A two-helix minibinder against a uracil-DNA glycosylase-like protein

The starting design is a 63-residue minibinder with two helices, and it has no dependable predicted placement on its target, a uracil-DNA glycosylase-like domain-containing protein from unclassified Caudoviricetes. All structures here, and all effects on binding, are computed rather than measured.

Target sequence: MIRKTVLLGMNNPDPNDAFATQKKTGSGYRLLSFMNEYLRPRKIEIGGYDFERFFDRMNVLDTAEWDLAAAISRREEILEKVRGRRVIVCGASTILALGLNPDLLRNHTYSVSIGDYFNWRKHNKTTWCRFPHPSGANRLFNLESYRVAAGKVLWEEIANGVGWASHALMPNEAYLVNYYREPKERFSYPPT

Starting design: MIKNQSFKELDKEFSKEFAEIKSKKRSGELSKDETFEALGKLFAKFKKLRKEVLREFLKRKSQ

The two are predicted to dock like this:
């Protein structure tokens, strides 16, 4: 049995809720919207609650502040946590912090920059898929082809994944109530 | 028929239906496209059901 696919970023304002989907300005919201854009021709929409549960969501930093040196100091811990797993790694800073070689994650059959992303490559027993950072400042996601490719990868990990099928691990009533609160009223819900 | 479903009970039903769809895909009973459609309908169904349970939960807390 395969554990859930990891969504791995650098940091976010709530360090205990990586890739949370409730804030429209957040990376989780954007990833969810890419997946639903991919699904829209079939008139199917996935809710953020389900999206958040089908991935193990983590950041390299356990604080809100971006700090490359602090992230590098956690490199070995994070690499061990993801060993043997499938990981969607978001952003060049995350790759740098982990000491990963972006050329080893690249699909060399493509001659365009999209070949840097959205391809699964095994490296040191972990299977990686590189995403551009899904922030609003990243202009690559102004391109429909990047949004659709990201959405396709995300959907396929949910649809073909097996980690969820064994149990509905971790939602309980408190988590679901917290998910539907207004963003300023949300408390953190750790993924453990 | 369950009138007062909890979120935990809904998640158990969701997981059961998800596993059934995945099992049918592995056996070849469902094609890739049929699996895609079945999973999409499953997600839409339970998104609606969870919102209904949440709405009832919040009504009871306001009384």
């Amino acid at each position: 049995m395969i554990r859930k696919t990891v969504l791995l970023g650098m940091n976010n304002p709530d360090p205990n809720d990586a890739f949370a989907t409730q804030k429209k300005t957040g990376s989780g919201y954007r990833l969810l919207s890419f997946m639903n854009e991919y699904l829209r021709p079939r008139k199917i929409e996935i809710g953020g609650y389900d999206f958040e549960r089908f991935f193990d969501r983590m950041n390299v930093l356990d604080t809100a502040e971006w700090d490359l040196a602090a992230a590098i100091s956690r490199r070995e811990e994070i690499l061990e946590k993801v060993r043997g797993r499938r990981v969607i790694v978001c952003g060049a800073s995350t790759i740098l912090a982990l000491g990963l070689n972006p050329d080893l994650l690249r699909n060399h059959t493509y001659s365009v920059s999209i070949g840097d992303y959205f391809n699964w490559r095994k490296h040191n027993k972990t299977t990686w898929c590189r995403f551009p950072h899904p922030s609003g400042a990243n202009r690559l996601f102004n391109l429909e082809s990047y949004r659709v490719a990201a959405g396709k990868v995300l959907w396929e990990e949910i649809a073909n994944g097996v980690g969820w099928a064994s149990h509905a691990l971790m939602p309980n009533e408190a988590y679901l109530v917290n998910y539907y609160r207004e963003p300023k009223e949300r408390f953190s819900y750790p993924p453990t | 028929m369950i009138k007062n479903q909890s979120f935990k009970e809904l998640d158990k039903e969701f997981s059961k239906e998800f596993a059934e769809i995945k099992s049918k895909k592995r056996s070849g009973e469902l094609s890739k496209d049929e699996t895609f459609e079945a999973l999409g309908k499953l997600f839409a169904k339970f998104k609606k059901l969870r919102k209904e349970v949440l709405r009832e939960f919040l009504k009871r807390k306001s009384q």

Each variant alters the baseline, the best binder so far. The first combines G40D and F43A in helix 2, where neither original residue has an assignable partner. Predicted binding drops, and the placement stays uncertain. Adding a charge while removing a large ring may spoil a nonpolar surface.

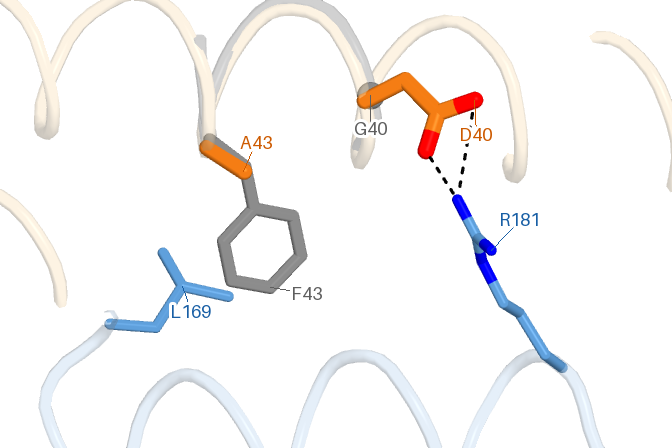
G40D and F43A (old side chains gray, new orange) with target Leu169 and Arg181 (blue), the old binder overlaid on the new pose. These views use one predicted model apiece and draw its polar contacts as dashes; the text goes by what most predictions agree on, which may be fewer bonds.

F43L and R50V put aliphatic side chains in place of a ring and a positive charge, both without known contacts. This variant's predicted affinity sinks below the baseline. No reliable interface forms to show which mutation is responsible.

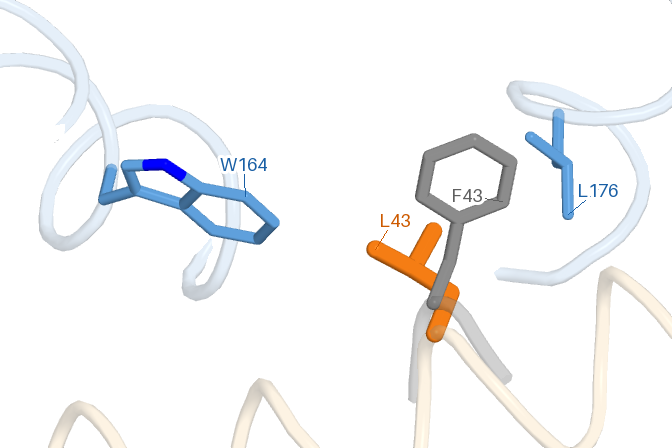
F43L with target Trp164 and Leu176, the old binder overlaid on the new pose.

K47S shortens a helix 2 lysine whose partners are undefined. The model leaves binding about where it was, and the mutation is not kept. Ser47 only grazes target Tyr180, apparently too lightly to matter.

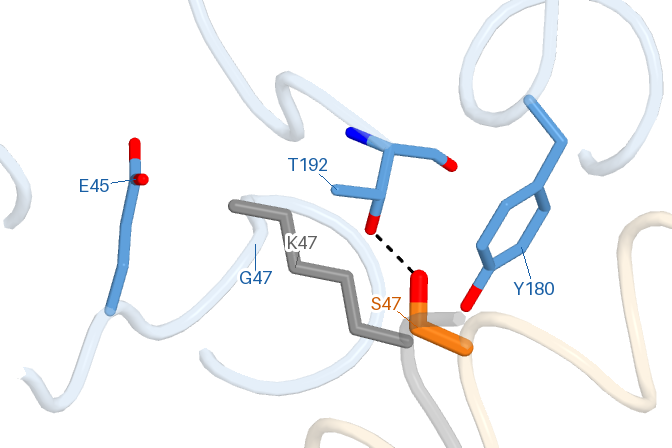
K47S with target Glu45, Gly47 and Tyr180.

D11V replaces a helix 1 aspartate, also without an assigned contact. The computed result is a loss in affinity, with the pose still unsettled. Losing the carboxylate may contribute, as may valine's poor fit in helices.

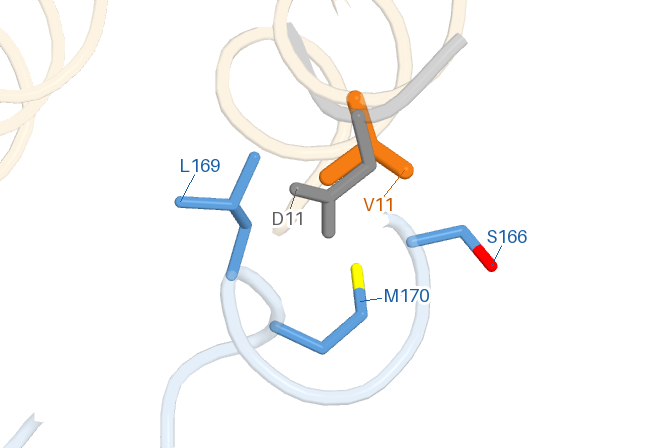
D11V with target Ser166, Leu169 and Met170, the old binder overlaid.

F7L and F14R remove two helix 1 rings whose place on the target is unknown. Binding drops in the model, and no firm contacts emerge. Less aromatic surface, or a charge on a nonpolar face, could account for this.

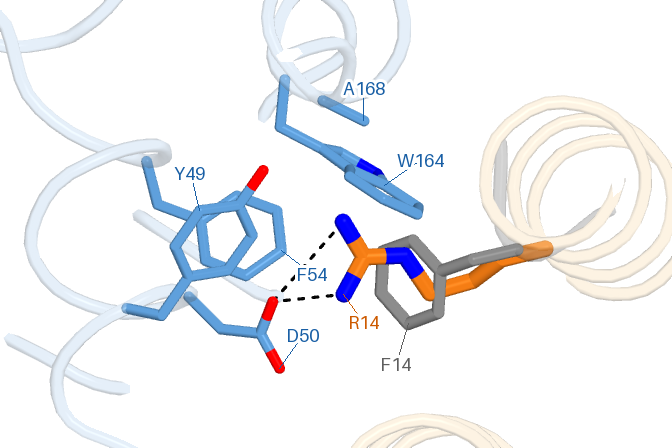
F14R with target Tyr49, Asp50, Phe54 and Trp164.

F18Y and R50Y put a tyrosine on each helix, at positions with no established partners. Affinity is expected to fall below the baseline. The placement remains too uncertain to supply a reason.

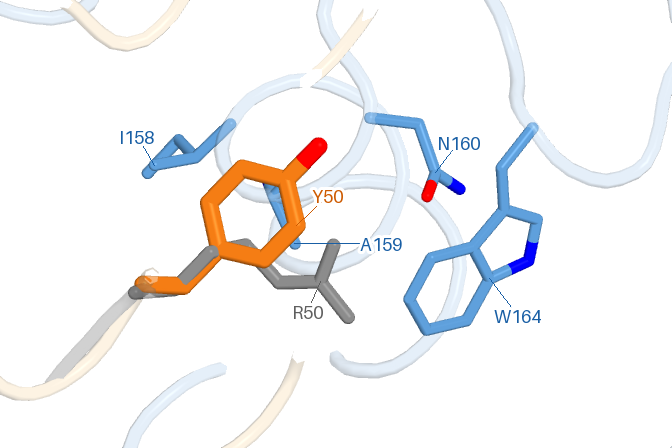
R50Y with target Ile158, Ala159 and Trp164, the old binder overlaid.

R50Y is next paired with K51I, replacing adjacent basic residues whose contacts are unresolved. The model says the pair weakens binding. With no settled pose, the loss of positive charge from helix 2 is only a possible cause.

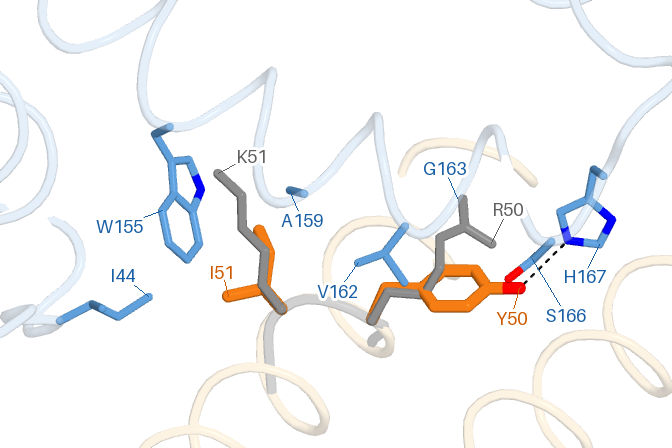
R50Y and K51I with target Ile44, Trp155 and Ala159, the old binder overlaid.

K22Y and K47F exchange a lysine on each helix, neither with a known partner, for an aromatic residue. The prediction is a loss in affinity. The added rings find no dependable site on the target.

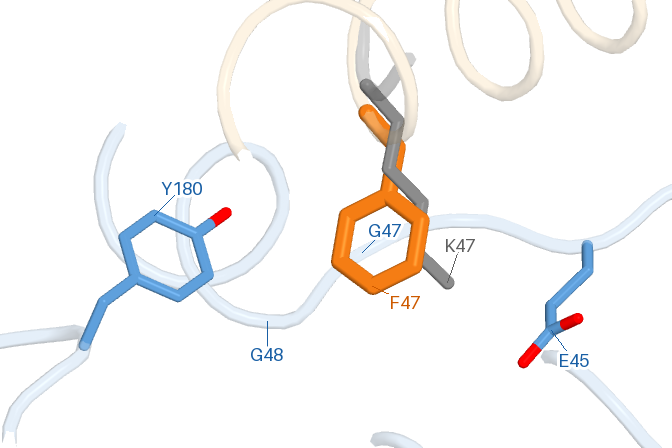
K47F with target Glu45, Gly47 and Tyr180.

F18L and F36L trim two phenylalanines that have no defined contacts. Predicted binding holds roughly steady, and the baseline stands. Leucine preserves their nonpolar character, which may be all that matters while the binder remains unanchored.

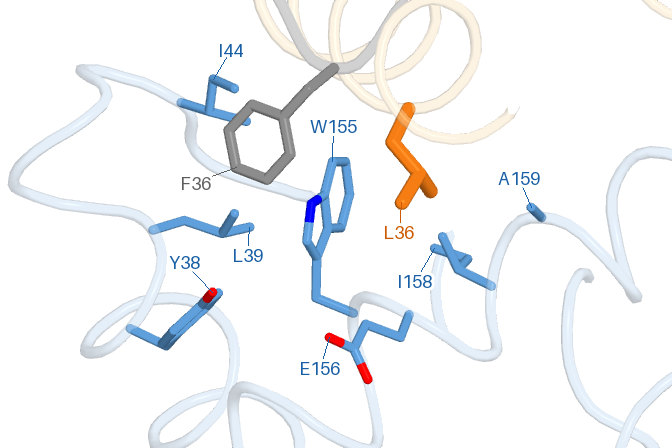
F36L with target Tyr38, Ile44 and Trp155.

R50Q alone replaces the arginine, still without assigned partners, with a neutral polar residue. Computed affinity sinks below the baseline. No clear pose results, but valine, tyrosine and glutamine here all appear in poorer variants, which suggests that the positive charge is useful.

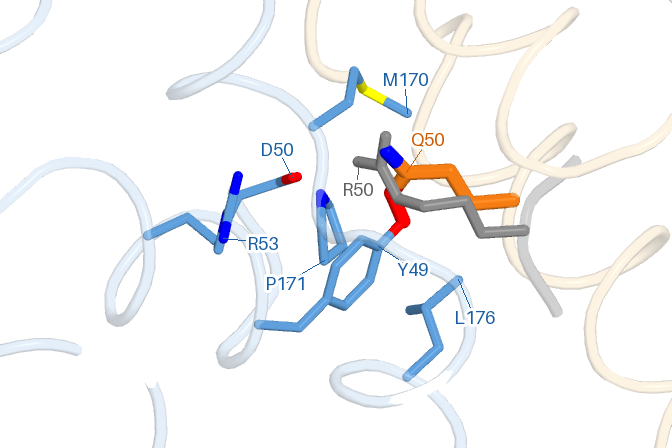
R50Q with target Tyr49, Asp50 and Arg53.

S15K and F43E introduce charges at two positions whose surroundings on the target are uncertain. The model finds weaker binding and again no firm placement. Glutamate may be unsuitable where a large nonpolar residue stood, although its effect is not isolated.

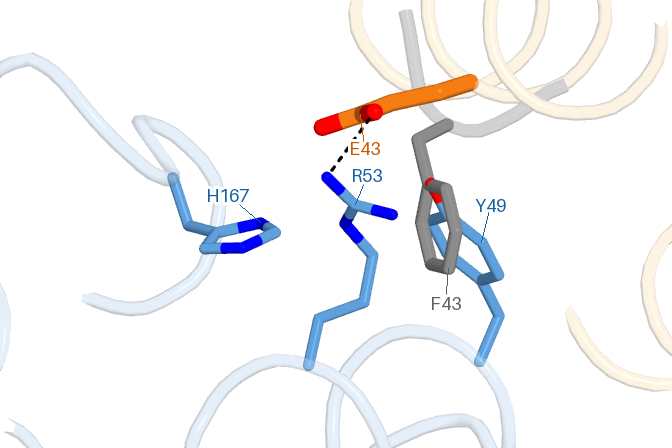
F43E with target Tyr49, Arg53 and His167, the old binder overlaid.

K22Y by itself changes the helix 1 lysine, which has no defined contact. Predicted affinity is essentially unchanged, the pose stays unresolved, and the mutation is dropped. The earlier loss with K22Y and K47F therefore probably comes from K47F or from the combination.

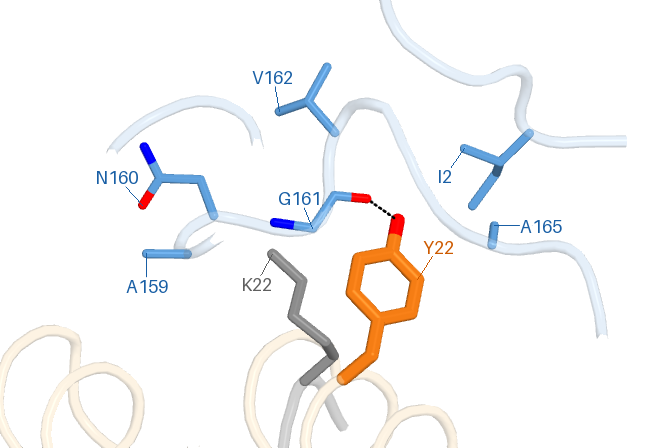
K22Y with target Ala159, Asn160 and Gly161.

K22I puts a branched aliphatic residue in place of the same lysine. Predicted binding rises sharply, and this variant becomes the baseline. The binder now has a defined seat, with Ile22 resting against Gly161 in a target loop. Glycine leaves its backbone open to close approach, and a compact nonpolar group may fit there especially well. Since tyrosine brings no gain, shape seems to matter more than removal of the charge.

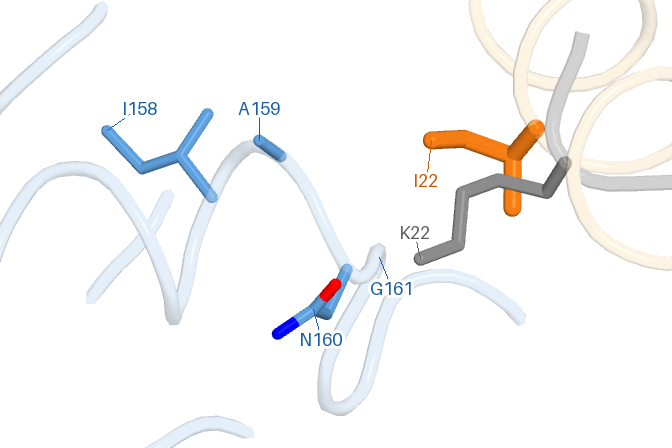
K22I with target Ile158, Ala159, Asn160 and Gly161.

F18Y and L58E are made on this baseline. Binder Phe18 lies against target Phe54, Ile158, Gly161 and Trp164, while Leu58 has no persistent partner. Predicted affinity rises above the baseline, and both mutations are kept. Tyr18 still meets target Phe54, Gly161 and Trp164 and forms a hydrogen bond to the backbone of Ile158. Glu58 makes a salt bridge with target Arg181, although the bridge between binder Lys8 and target Glu173 is lost. Either new polar interaction could explain the gain. F18Y also appears in the poorer variant with R50Y, so its effect may depend on its companion or on an already seated binder.

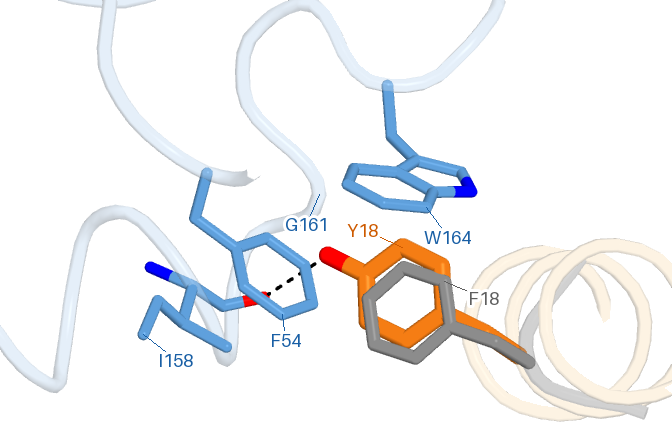
F18Y with target Phe54, Ile158, Gly161 and Trp164.

F14N and F43R make two aromatic positions polar. Binder Phe14 contacts target Phe54 and Trp164, and binder Phe43 lies among target Ile46, Asp50, Phe54, Trp155 and Ile158. The model says the pair greatly weakens the interface, and it is discarded. The binder loses its defined placement. Asparagine and arginine are costly to remove from water and probably cannot cover this largely hydrophobic patch, though the damage cannot be divided between them.

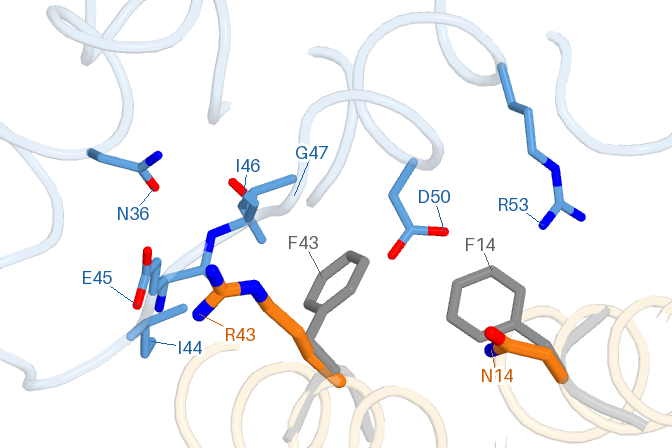
F14N and F43R with target Ile46, Asp50 and Arg53, the variant overlaid on the earlier pose.

F36T and F43L reduce two rings on helix 2. Binder Phe36 touches target Arg42 and Trp155, and Phe43 occupies the patch just described. The computed result is a gain in affinity, and both mutations enter the baseline. Thr36 retains target Trp155, while Leu43 retains target Ile46, Asp50 and Trp155. These reduced contacts do not themselves explain the gain. Smaller side chains may let the helix settle more comfortably, with leucine keeping position 43 nonpolar. The earlier loss with F43L and R50V may thus owe more to the missing arginine.

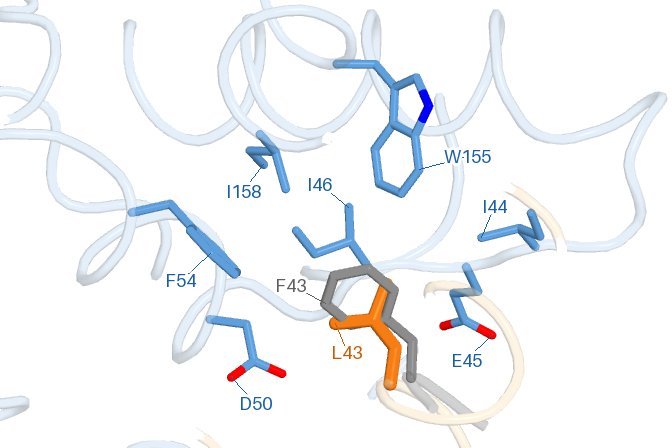
F43L with target Ile46, Asp50, Phe54 and Trp155.

D11M replaces an aspartate that forms a hydrogen bond to target Tyr49 and a salt bridge with target Arg53. Predicted binding drops steeply, so Asp11 stays. Met11 touches target Leu169 instead. Elsewhere, binder Tyr18 gains contact with target Gly161, and binder Leu43 with target Phe54. However, binder Phe7 leaves target Val177, binder Arg26 loses its hydrogen bond to the target Gly161 backbone, and binder Lys47 loses its salt bridge with target Glu45. The carboxylate seems to hold the wider interface in register, which also fits the loss with valine.

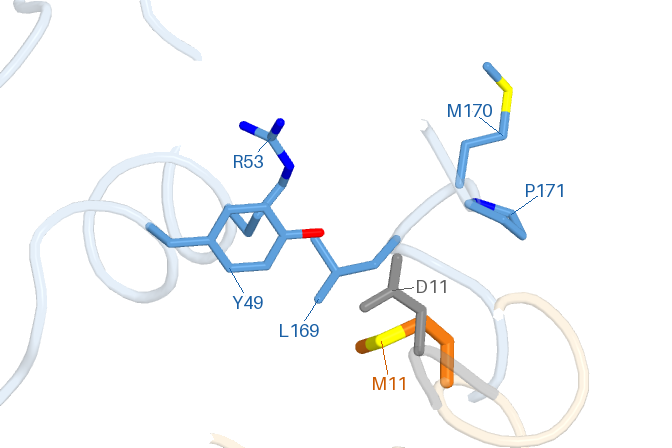
D11M with target Tyr49, Arg53 and Leu169.

K3E and S15N alter two helix 1 residues that make no lasting contact with the target. Predicted affinity stays about level with the baseline, and neither is kept. Asn15 reaches target His167, apparently to little effect, while Glu3 finds no regular partner.

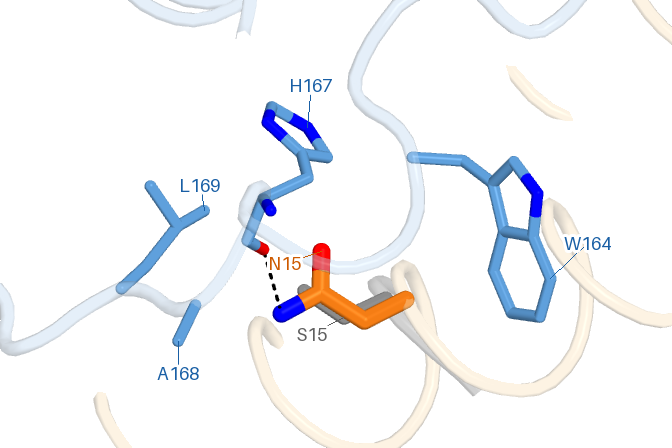
S15N with target Trp164, His167 and Leu169.

The best design carries F18Y, K22I, F36T, F43L and L58E. It has a confidently modelled interface and is predicted to bind far better than the starting design.

Final design: MIKNQSFKELDKEFSKEYAEIISKKRSGELSKDETTEALGKLLAKFKKLRKEVLREFEKRKSQ

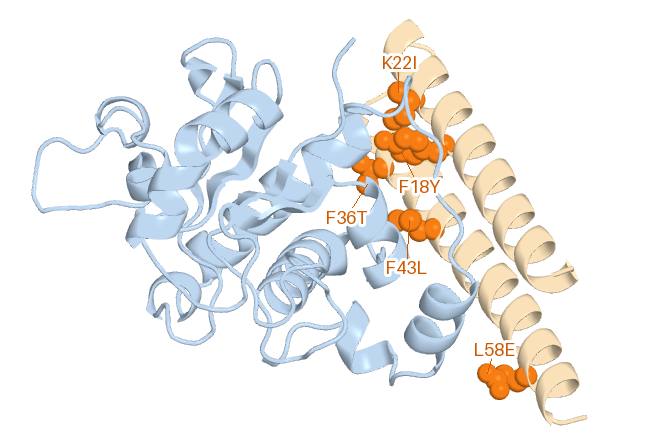
The final complex, with the target pale blue, the binder pale orange and the side chains that differ from the start as orange spheres.

The predictions favor a binder that covers the target's hydrophobic surface around Ile46, Phe54, Trp155 and Trp164 and fits closely against its Gly161 loop. Isoleucine at binder position 22 gives the clearest single gain. Alongside it, the favored design has aromatic rings at 14 and 18, the latter with a hydroxyl that can bond to target backbone, and moderately sized side chains in Thr36, Leu39 and Leu43 against target Trp155. Binder Phe7, Leu54 and Phe57 cover a further patch around target Val177.

Around this packing, the predictions favor complementary charges. The best supported are binder Asp11, facing target Tyr49 and Arg53, and binder Arg50, which pairs with target Asp50 despite lying near the like charge of Arg53. Binder Lys32, Lys47 and Glu58 bridge to target Glu156, Glu45 and Arg181 respectively, though their individual worth is less certain. The changes to avoid are nonpolar replacements for Asp11, removal of the charge at binder position 50, and making positions 14 and 43 polar or charged together.